# Nanobody substitutions at the surface of a PROP1-like PPR protein

The target was a PROP1-like PPR domain-containing protein from fabids, represented by this sequence: MAMASSANKKKPKNNQTPESQFSCNLNFYSKSKDLHSAISLYDTALSQSTRLNQHHFNTLLYLCSISLNDPSTKDLSLRYGFRVFDHMVSNGIKTQ

The starting nanobody, numbered sequentially along its chain, was: QVQLVESGGGLVQAGGTLKLSCAASGSGFSILAMAWYRQAPGKQRELVASIFFNGNTRYADSVKGRFTISKDNAENTLYLRMNSLKPEDTAVYYCKAYIFEDGTLRSYWGQGTQVTVSS

Predicted structure:
Amino acid sequence: MAMASSANKKKPKNNQTPESQFSCNLNFYSKSKDLHSAISLYDTALSQSTRLNQHHFNTLLYLCSISLNDPSTKDLSLRYGFRVFDHMVSNGIKTQ
Amino acid sequence: QVQLVESGGGLVQAGGTLKLSCAASGSGFSILAMAWYRQAPGKQRELVASIFFNGNTRYADSVKGRFTISKDNAENTLYLRMNSLKPEDTAVYYCKAYIFEDGTLRSYWGQGTQVTVSS
């Protein structure tokens, strides 16, 4: 049986809004418990004025909370935990 | 489950002082942060002050220097001391808690306490 070369139809879908990219990467870093990458992602989103939703804030705050037990990430967790919390409550005021 | 009970509201003259309390009770939770919000008639609910579990605080610009948020960890009670009250501070004041339960961040509101400042 000879195998004929054929072009595969690809459906390139570039559905990369800043919010969509943030959500995908954050979910990945949360599953891998990678605080440093999640914080880098958060800082990048701030510099790009990316809007975050409640799920994003919950995920970041949870990741900070579980990172407190490791001395190597404790100070980072406390510092960013407060920043993320402060950002969340400032953002939440608008949704009343 | 967490229950929040506010107290300390009332009627006070302009320039006066009030102290609001919010007692948090229940089991099986860790408190990430607590906050006071207020809602005046016909206005949106706004953040007044917040306190993070490490003691860091934030204040709305309109209350800075007049209001103080604090928490008694032994009593698990949130306070708001309000000095130099103005008629514009008239609102229902709500306690809010941000709590981890089973690894999930949840938030709970109190029922609110009325503060009325007469001129």

All structures and binding effects described here were computed, and none was measured.

## CDR2 and CDR3 against the target helices

The Phe53→Ile/Gly103→Pro mutant, built from the starting nanobody, was predicted to be the stronger binder and became the parent sequence. In CDR2, Phe53 had rested against target Leu68 and Leu78, which the smaller isoleucine only grazed. In CDR3, position 103 still brushed target Tyr62, while binder Phe100 lost target Leu61. These thinner contacts did not explain the gain, although proline may have stiffened the loop.

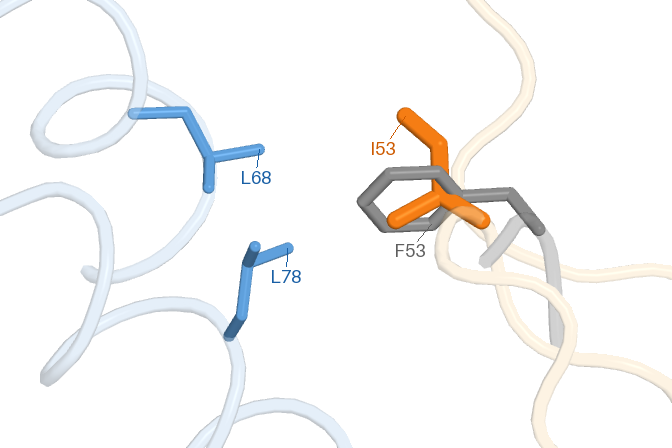
Phe53→Ile beside target Leu68 and Leu78, with the old side chain gray, the new one orange and target residues blue. Each close-up shows one of several predicted models, with close polar atoms joined by dashes; the text follows the consensus of the predictions, so the two can differ.

For Ser50→Asp/Thr104→Gly, the prediction was much weaker binding than the parent sequence. Ser50 had lain against target Phe85, and Thr104 had skimmed target Tyr62. The mutant could not be placed reliably, perhaps because burying a carboxylate beside a hydrophobic ring is costly.

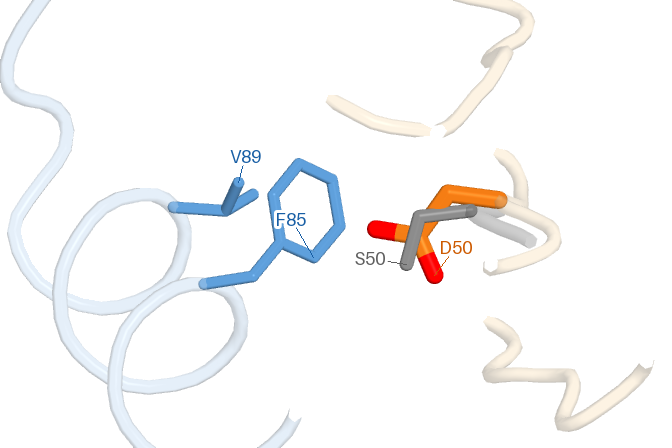
Ser50→Asp with target Phe85 and Val89.

The computed outcome of Ser50→Met/Tyr98→Met was a large loss of binding. Both original residues had met target Phe85, and Tyr98 also reached target Met88. No dependable complex emerged. Although hydrophobic, methionine may have been too long at 50 or a poor replacement for the flat ring at 98.

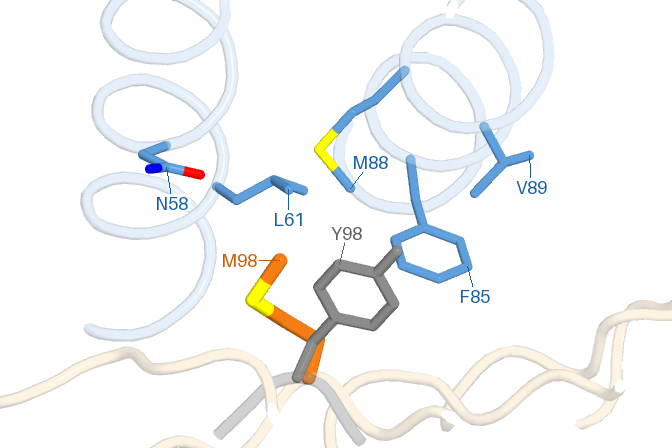
Tyr98→Met among target Leu61, Phe85, Met88 and Val89.

## CDR1 and the interface rim

After Leu32→Ile/Thr104→Asn, the binder showed a loss in predicted affinity. Leu32 had nestled against target Leu61, whereas Ile32 only skimmed target Ser65, and Asn104 found no lasting partner. Isoleucine branches closer to the backbone, so a change of shape may have cost the hydrophobic contact.

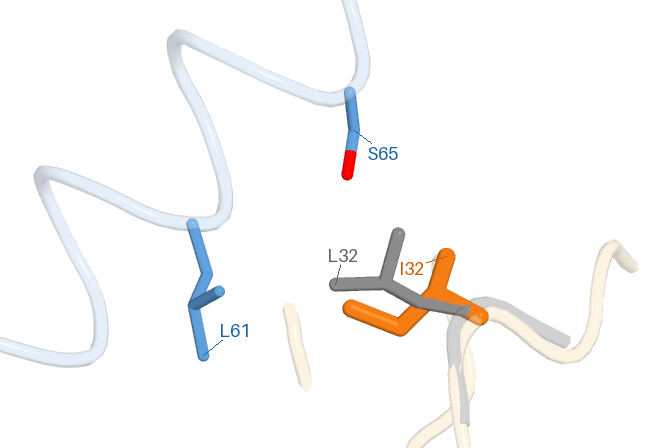
Leu32→Ile near target Leu61 and Ser65.

The Asn56→Ser/Thr104→Ile mutant was expected to bind about as well as the parent sequence and was not kept. Serine preserved asparagine's contact with target Phe82, while Ile104 lost the faint touch on target Tyr62, suggesting that this touch mattered little.

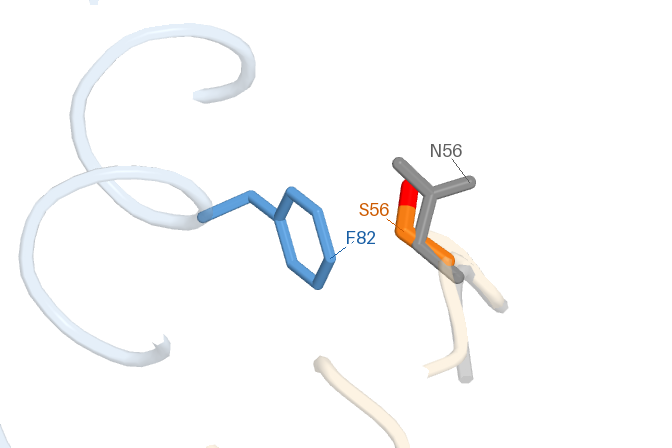
Asn56→Ser beside target Phe82.

## Around target Phe85, Leu61 and Tyr62

With Ser50→Ala/Phe52→Asp, modelled affinity fell steeply. Phe52 had covered target Gly81, Phe82 and Phe85, the last shared with Ser50, and the mutant had no credible docked arrangement. A glycine leaves room on a helix for a ring to lie close, so putting a charge against that patch was the likelier cause.

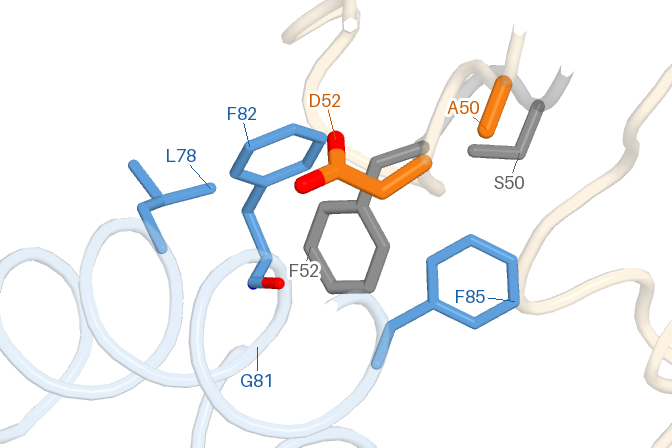
Ser50→Ala/Phe52→Asp facing target Gly81, Phe82 and Phe85.

Built from the same parent sequence, the Phe100→Trp mutant was predicted to be the weaker binder. Phenylalanine had contacted target Tyr62, Ser65 and Ile66; tryptophan lost Ser65 and kept the others. Its larger ring apparently fitted this surface less closely.

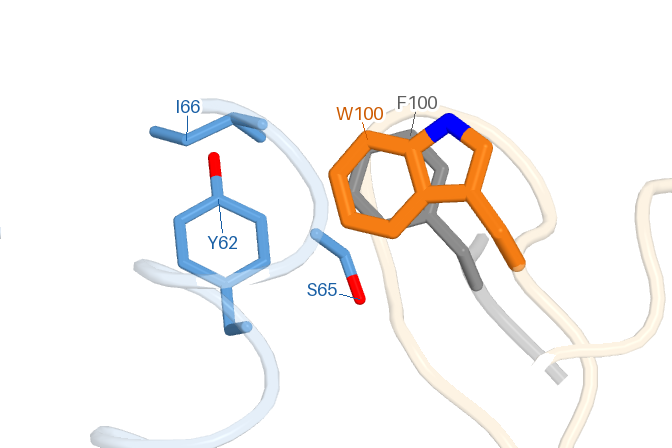
Phe100→Trp against target Tyr62, Ser65 and Ile66.

For Phe52→Leu/Asn54→Asp, computed binding was greatly weakened. Phe52 had spanned target Gly81, Phe82 and Phe85, and Asn54 had leaned on target Leu78, but the mutant's placement was uncertain. Leucine may have lacked the flat face this patch needed, though the pair did not separate its effect from aspartate's.

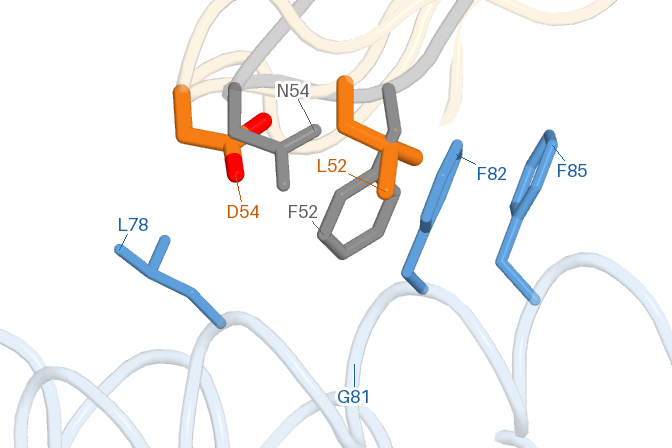
Phe52→Leu/Asn54→Asp with target Leu78, Gly81, Phe82 and Phe85.

Leu32→Arg resulted in a large predicted loss of binding. Leucine had given target Leu61 a nonpolar partner, and arginine yielded no trustworthy complex. Its length and charge probably both suited that site poorly.

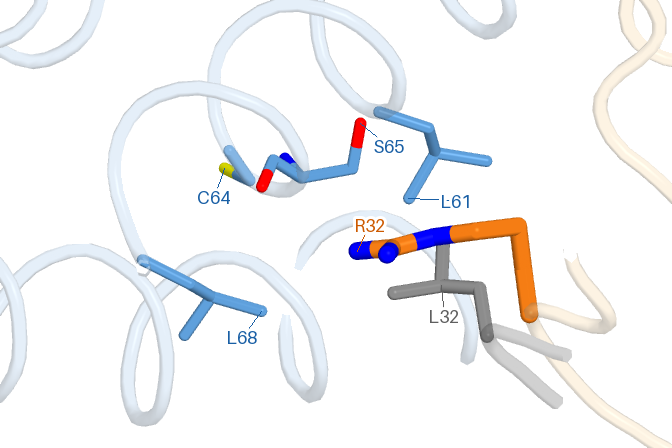
Leu32→Arg near target Leu61, Cys64, Ser65 and Leu68.

After Tyr98→Asp, expected affinity was far below that of the parent sequence. The tyrosine had lain against target Phe85 and Met88. New contacts could not be assigned, but a short, charged side chain presumably could not cover this hydrophobic surface.

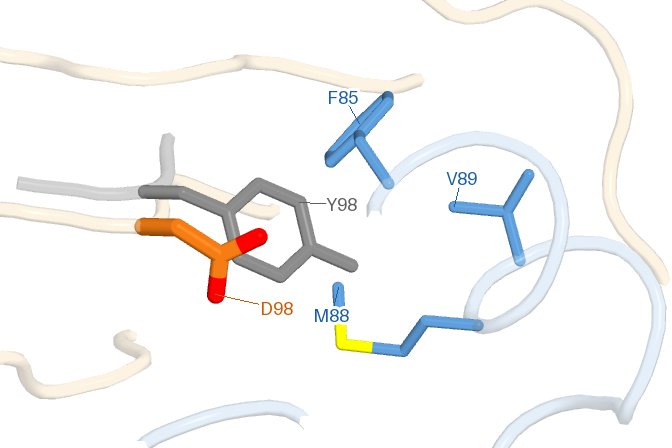
Tyr98→Asp beside target Phe85, Met88 and Val89.

The Tyr98→Arg/Thr104→Arg mutant was predicted to bind far worse. It replaced the ring beside target Phe85 and Met88 and the threonine near target Tyr62, leaving no convincing binding mode. Taken with methionine and aspartate, arginine suggested that position 98 needed its aromatic ring.

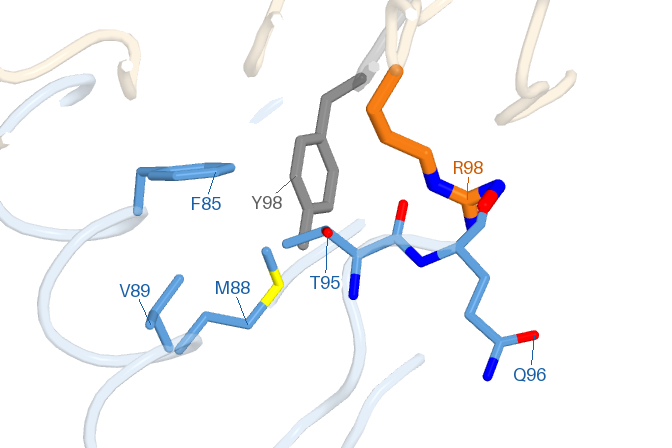
Tyr98→Arg with target Phe85, Met88, Val89, Thr95 and Gln96.

Where Ala33→Leu/Ser50→Thr was introduced, computed affinity dropped sharply. Both small residues had sat directly against target Phe85. Enlarging them may have crowded that ring, although the modelled complex was too uncertain to show it.

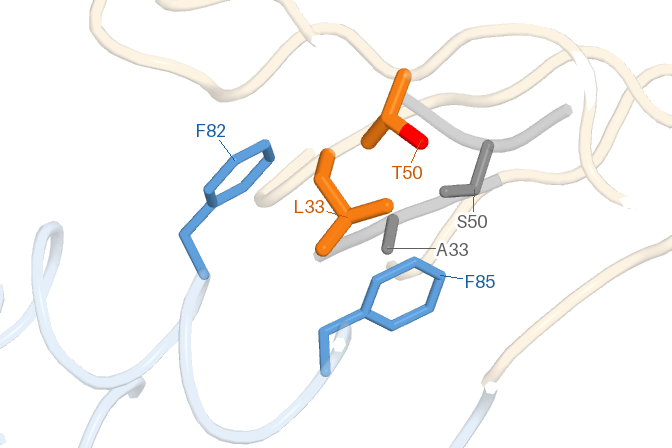
Ala33→Leu/Ser50→Thr beside target Phe82 and Phe85.

## Charged side chains near target Asp86 and Tyr62

The Arg58→Pro mutant, again made from the parent sequence, was by far the weaker binder in the prediction. Arg58 had formed a salt bridge with target Asp86, and the mutant found no reliable orientation. Proline cannot pair with a carboxylate and may also have distorted the binder's backbone.

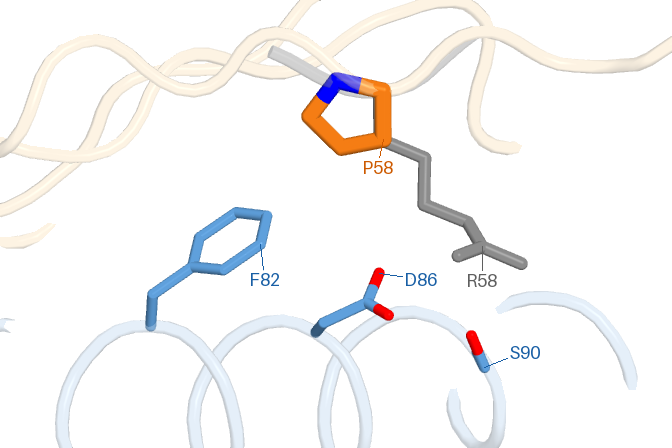
Arg58→Pro laid onto the parent's pose, near target Phe82, Asp86 and Ser90.

For Asp102→Gly, predicted binding improved, and this mutant became the parent sequence. Both residues only brushed target Tyr62. Elsewhere, binder Arg58 gained a hydrogen bond to target Ser90, and binder Phe100 regained target Leu61 as binder Leu105 lost it. The benefit was probably indirect, with glycine letting CDR3 settle differently.

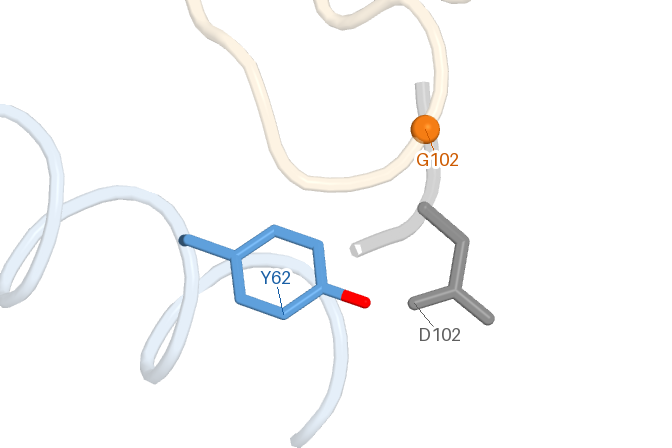
Asp102→Gly near target Tyr62.

## The binder's rings and their neighbours

The modelled outcome of Phe52→Tyr/Phe100→Tyr was a large loss of binding relative to the new parent sequence. Tyr52 retained target Gly81, Phe82 and Phe85. Tyr100 kept target Tyr62 and Ser65 and hydrogen-bonded to the backbone of target Leu61 and Tyr62, but lost the nonpolar contact with Leu61. Burying hydroxyl groups may have cost more than the new bonds repaid.

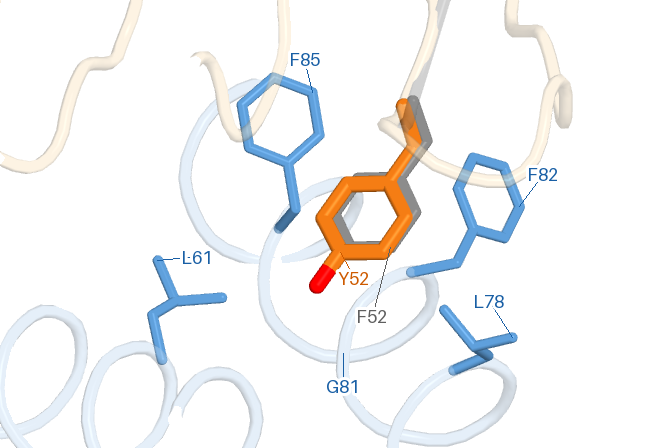
Phe52→Tyr among target Leu78, Gly81, Phe82 and Phe85.

After Phe100→Gln, the binder showed a large drop in predicted affinity. Glutamine still met target Tyr62 and Ser65 but not Leu61. Together with tryptophan and tyrosine, it suggested that this site preferred a nonpolar ring of phenylalanine's size.

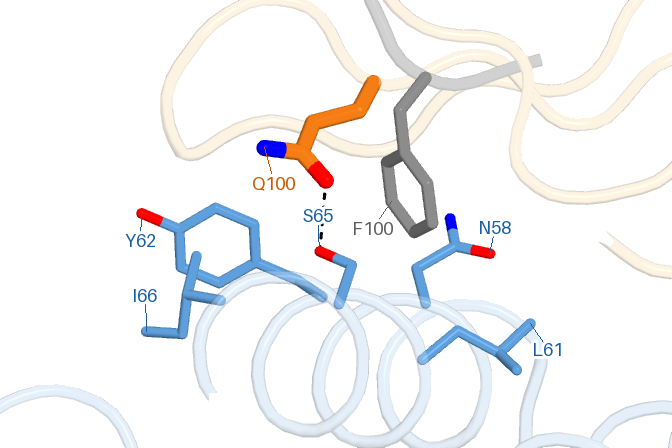
Phe100→Gln facing target Leu61, Tyr62 and Ser65.

The Ala33→Gly/Asn54→Asp mutant was predicted to bind better and became the parent sequence. Gly33 loosened the contact with target Phe85, Asp54 stayed against target Leu78, and binder Arg58 exchanged its hydrogen bond to target Ser90 for contact with target Phe82. Extra room around Phe85 may have helped, but neither substitution was tested alone. Aspartate's acceptance here pointed to Phe52→Leu as the likelier cause of that earlier pair's loss.

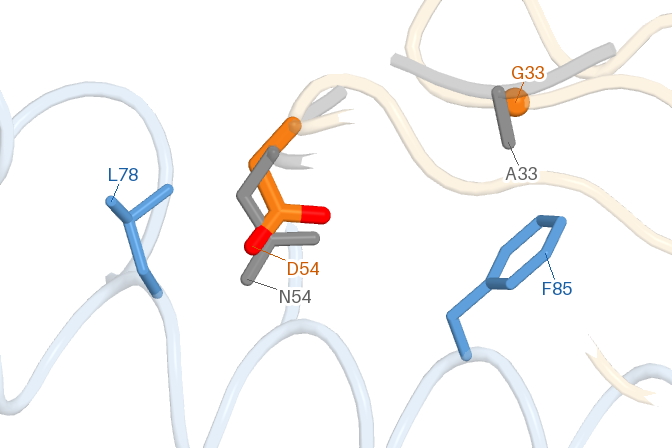
Ala33→Gly/Asn54→Asp with target Leu78 and Phe85.

With Asn56→Gly, expected affinity fell below that of this parent sequence. Asparagine had rested on target Phe82, which glycine scarcely reached. Since serine had been tolerated, the position seemed to need at least a small side chain.

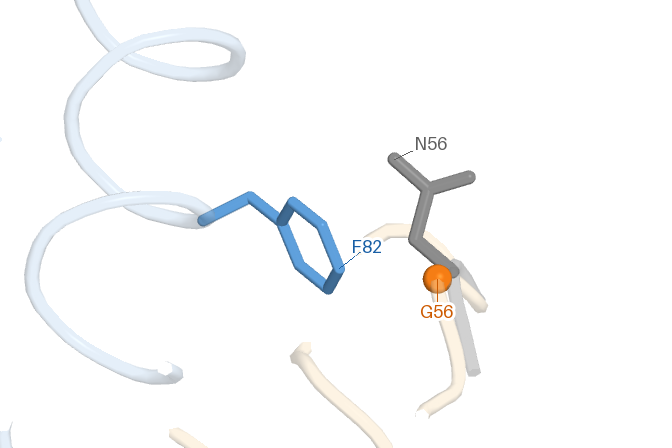
Asn56→Gly beside target Phe82.

## The whole interface

The best design carried Ala33→Gly/Phe53→Ile/Asn54→Asp/Asp102→Gly/Gly103→Pro. It was predicted to bind far better than the starting nanobody, with moderate confidence in its modelled interface.

Its sequence was: QVQLVESGGGLVQAGGTLKLSCAASGSGFSILGMAWYRQAPGKQRELVASIFIDGNTRYADSVKGRFTISKDNAENTLYLRMNSLKPEDTAVYYCKAYIFEGPTLRSYWGQGTQVTVSS

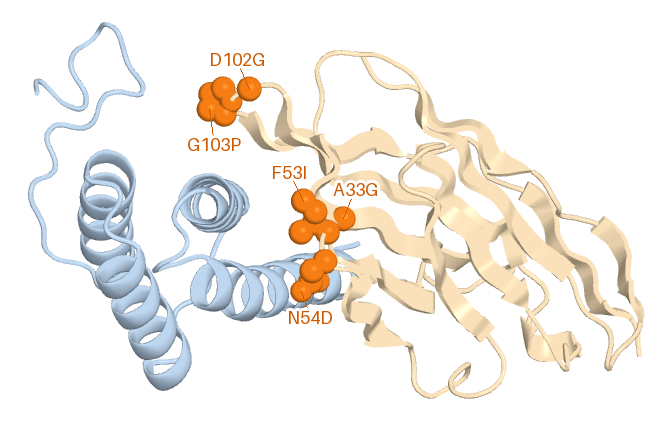
The final complex, with the target pale blue, the binder pale orange and side chains that differ from the start as orange spheres.

The predictions favored a binder that covered the target's hydrophobic helical surface with closely fitting side chains. Binder Phe52 lay over target Gly81, Phe82 and Phe85; binder Tyr98 over target Phe85, Met88 and Val89; and binder Phe100 over target Leu61, Tyr62 and Ser65. These rings were supported by a leucine at 32 against target Leu61 and Phe85, an arginine at 58 paired with target Asp86, and a modest side chain at 56 against target Phe82. Framework Tyr37 and Leu47 extended the contact to target Ile93 but were never varied.

The predictions also favored small residues at binder positions 33 and 50 and glycine at 102, and accommodated proline at 103. They argued against charge at 32, 50, 52 or 98, extra bulk beside target Phe85, proline at 58, and replacing the central rings, even with close aromatic relatives.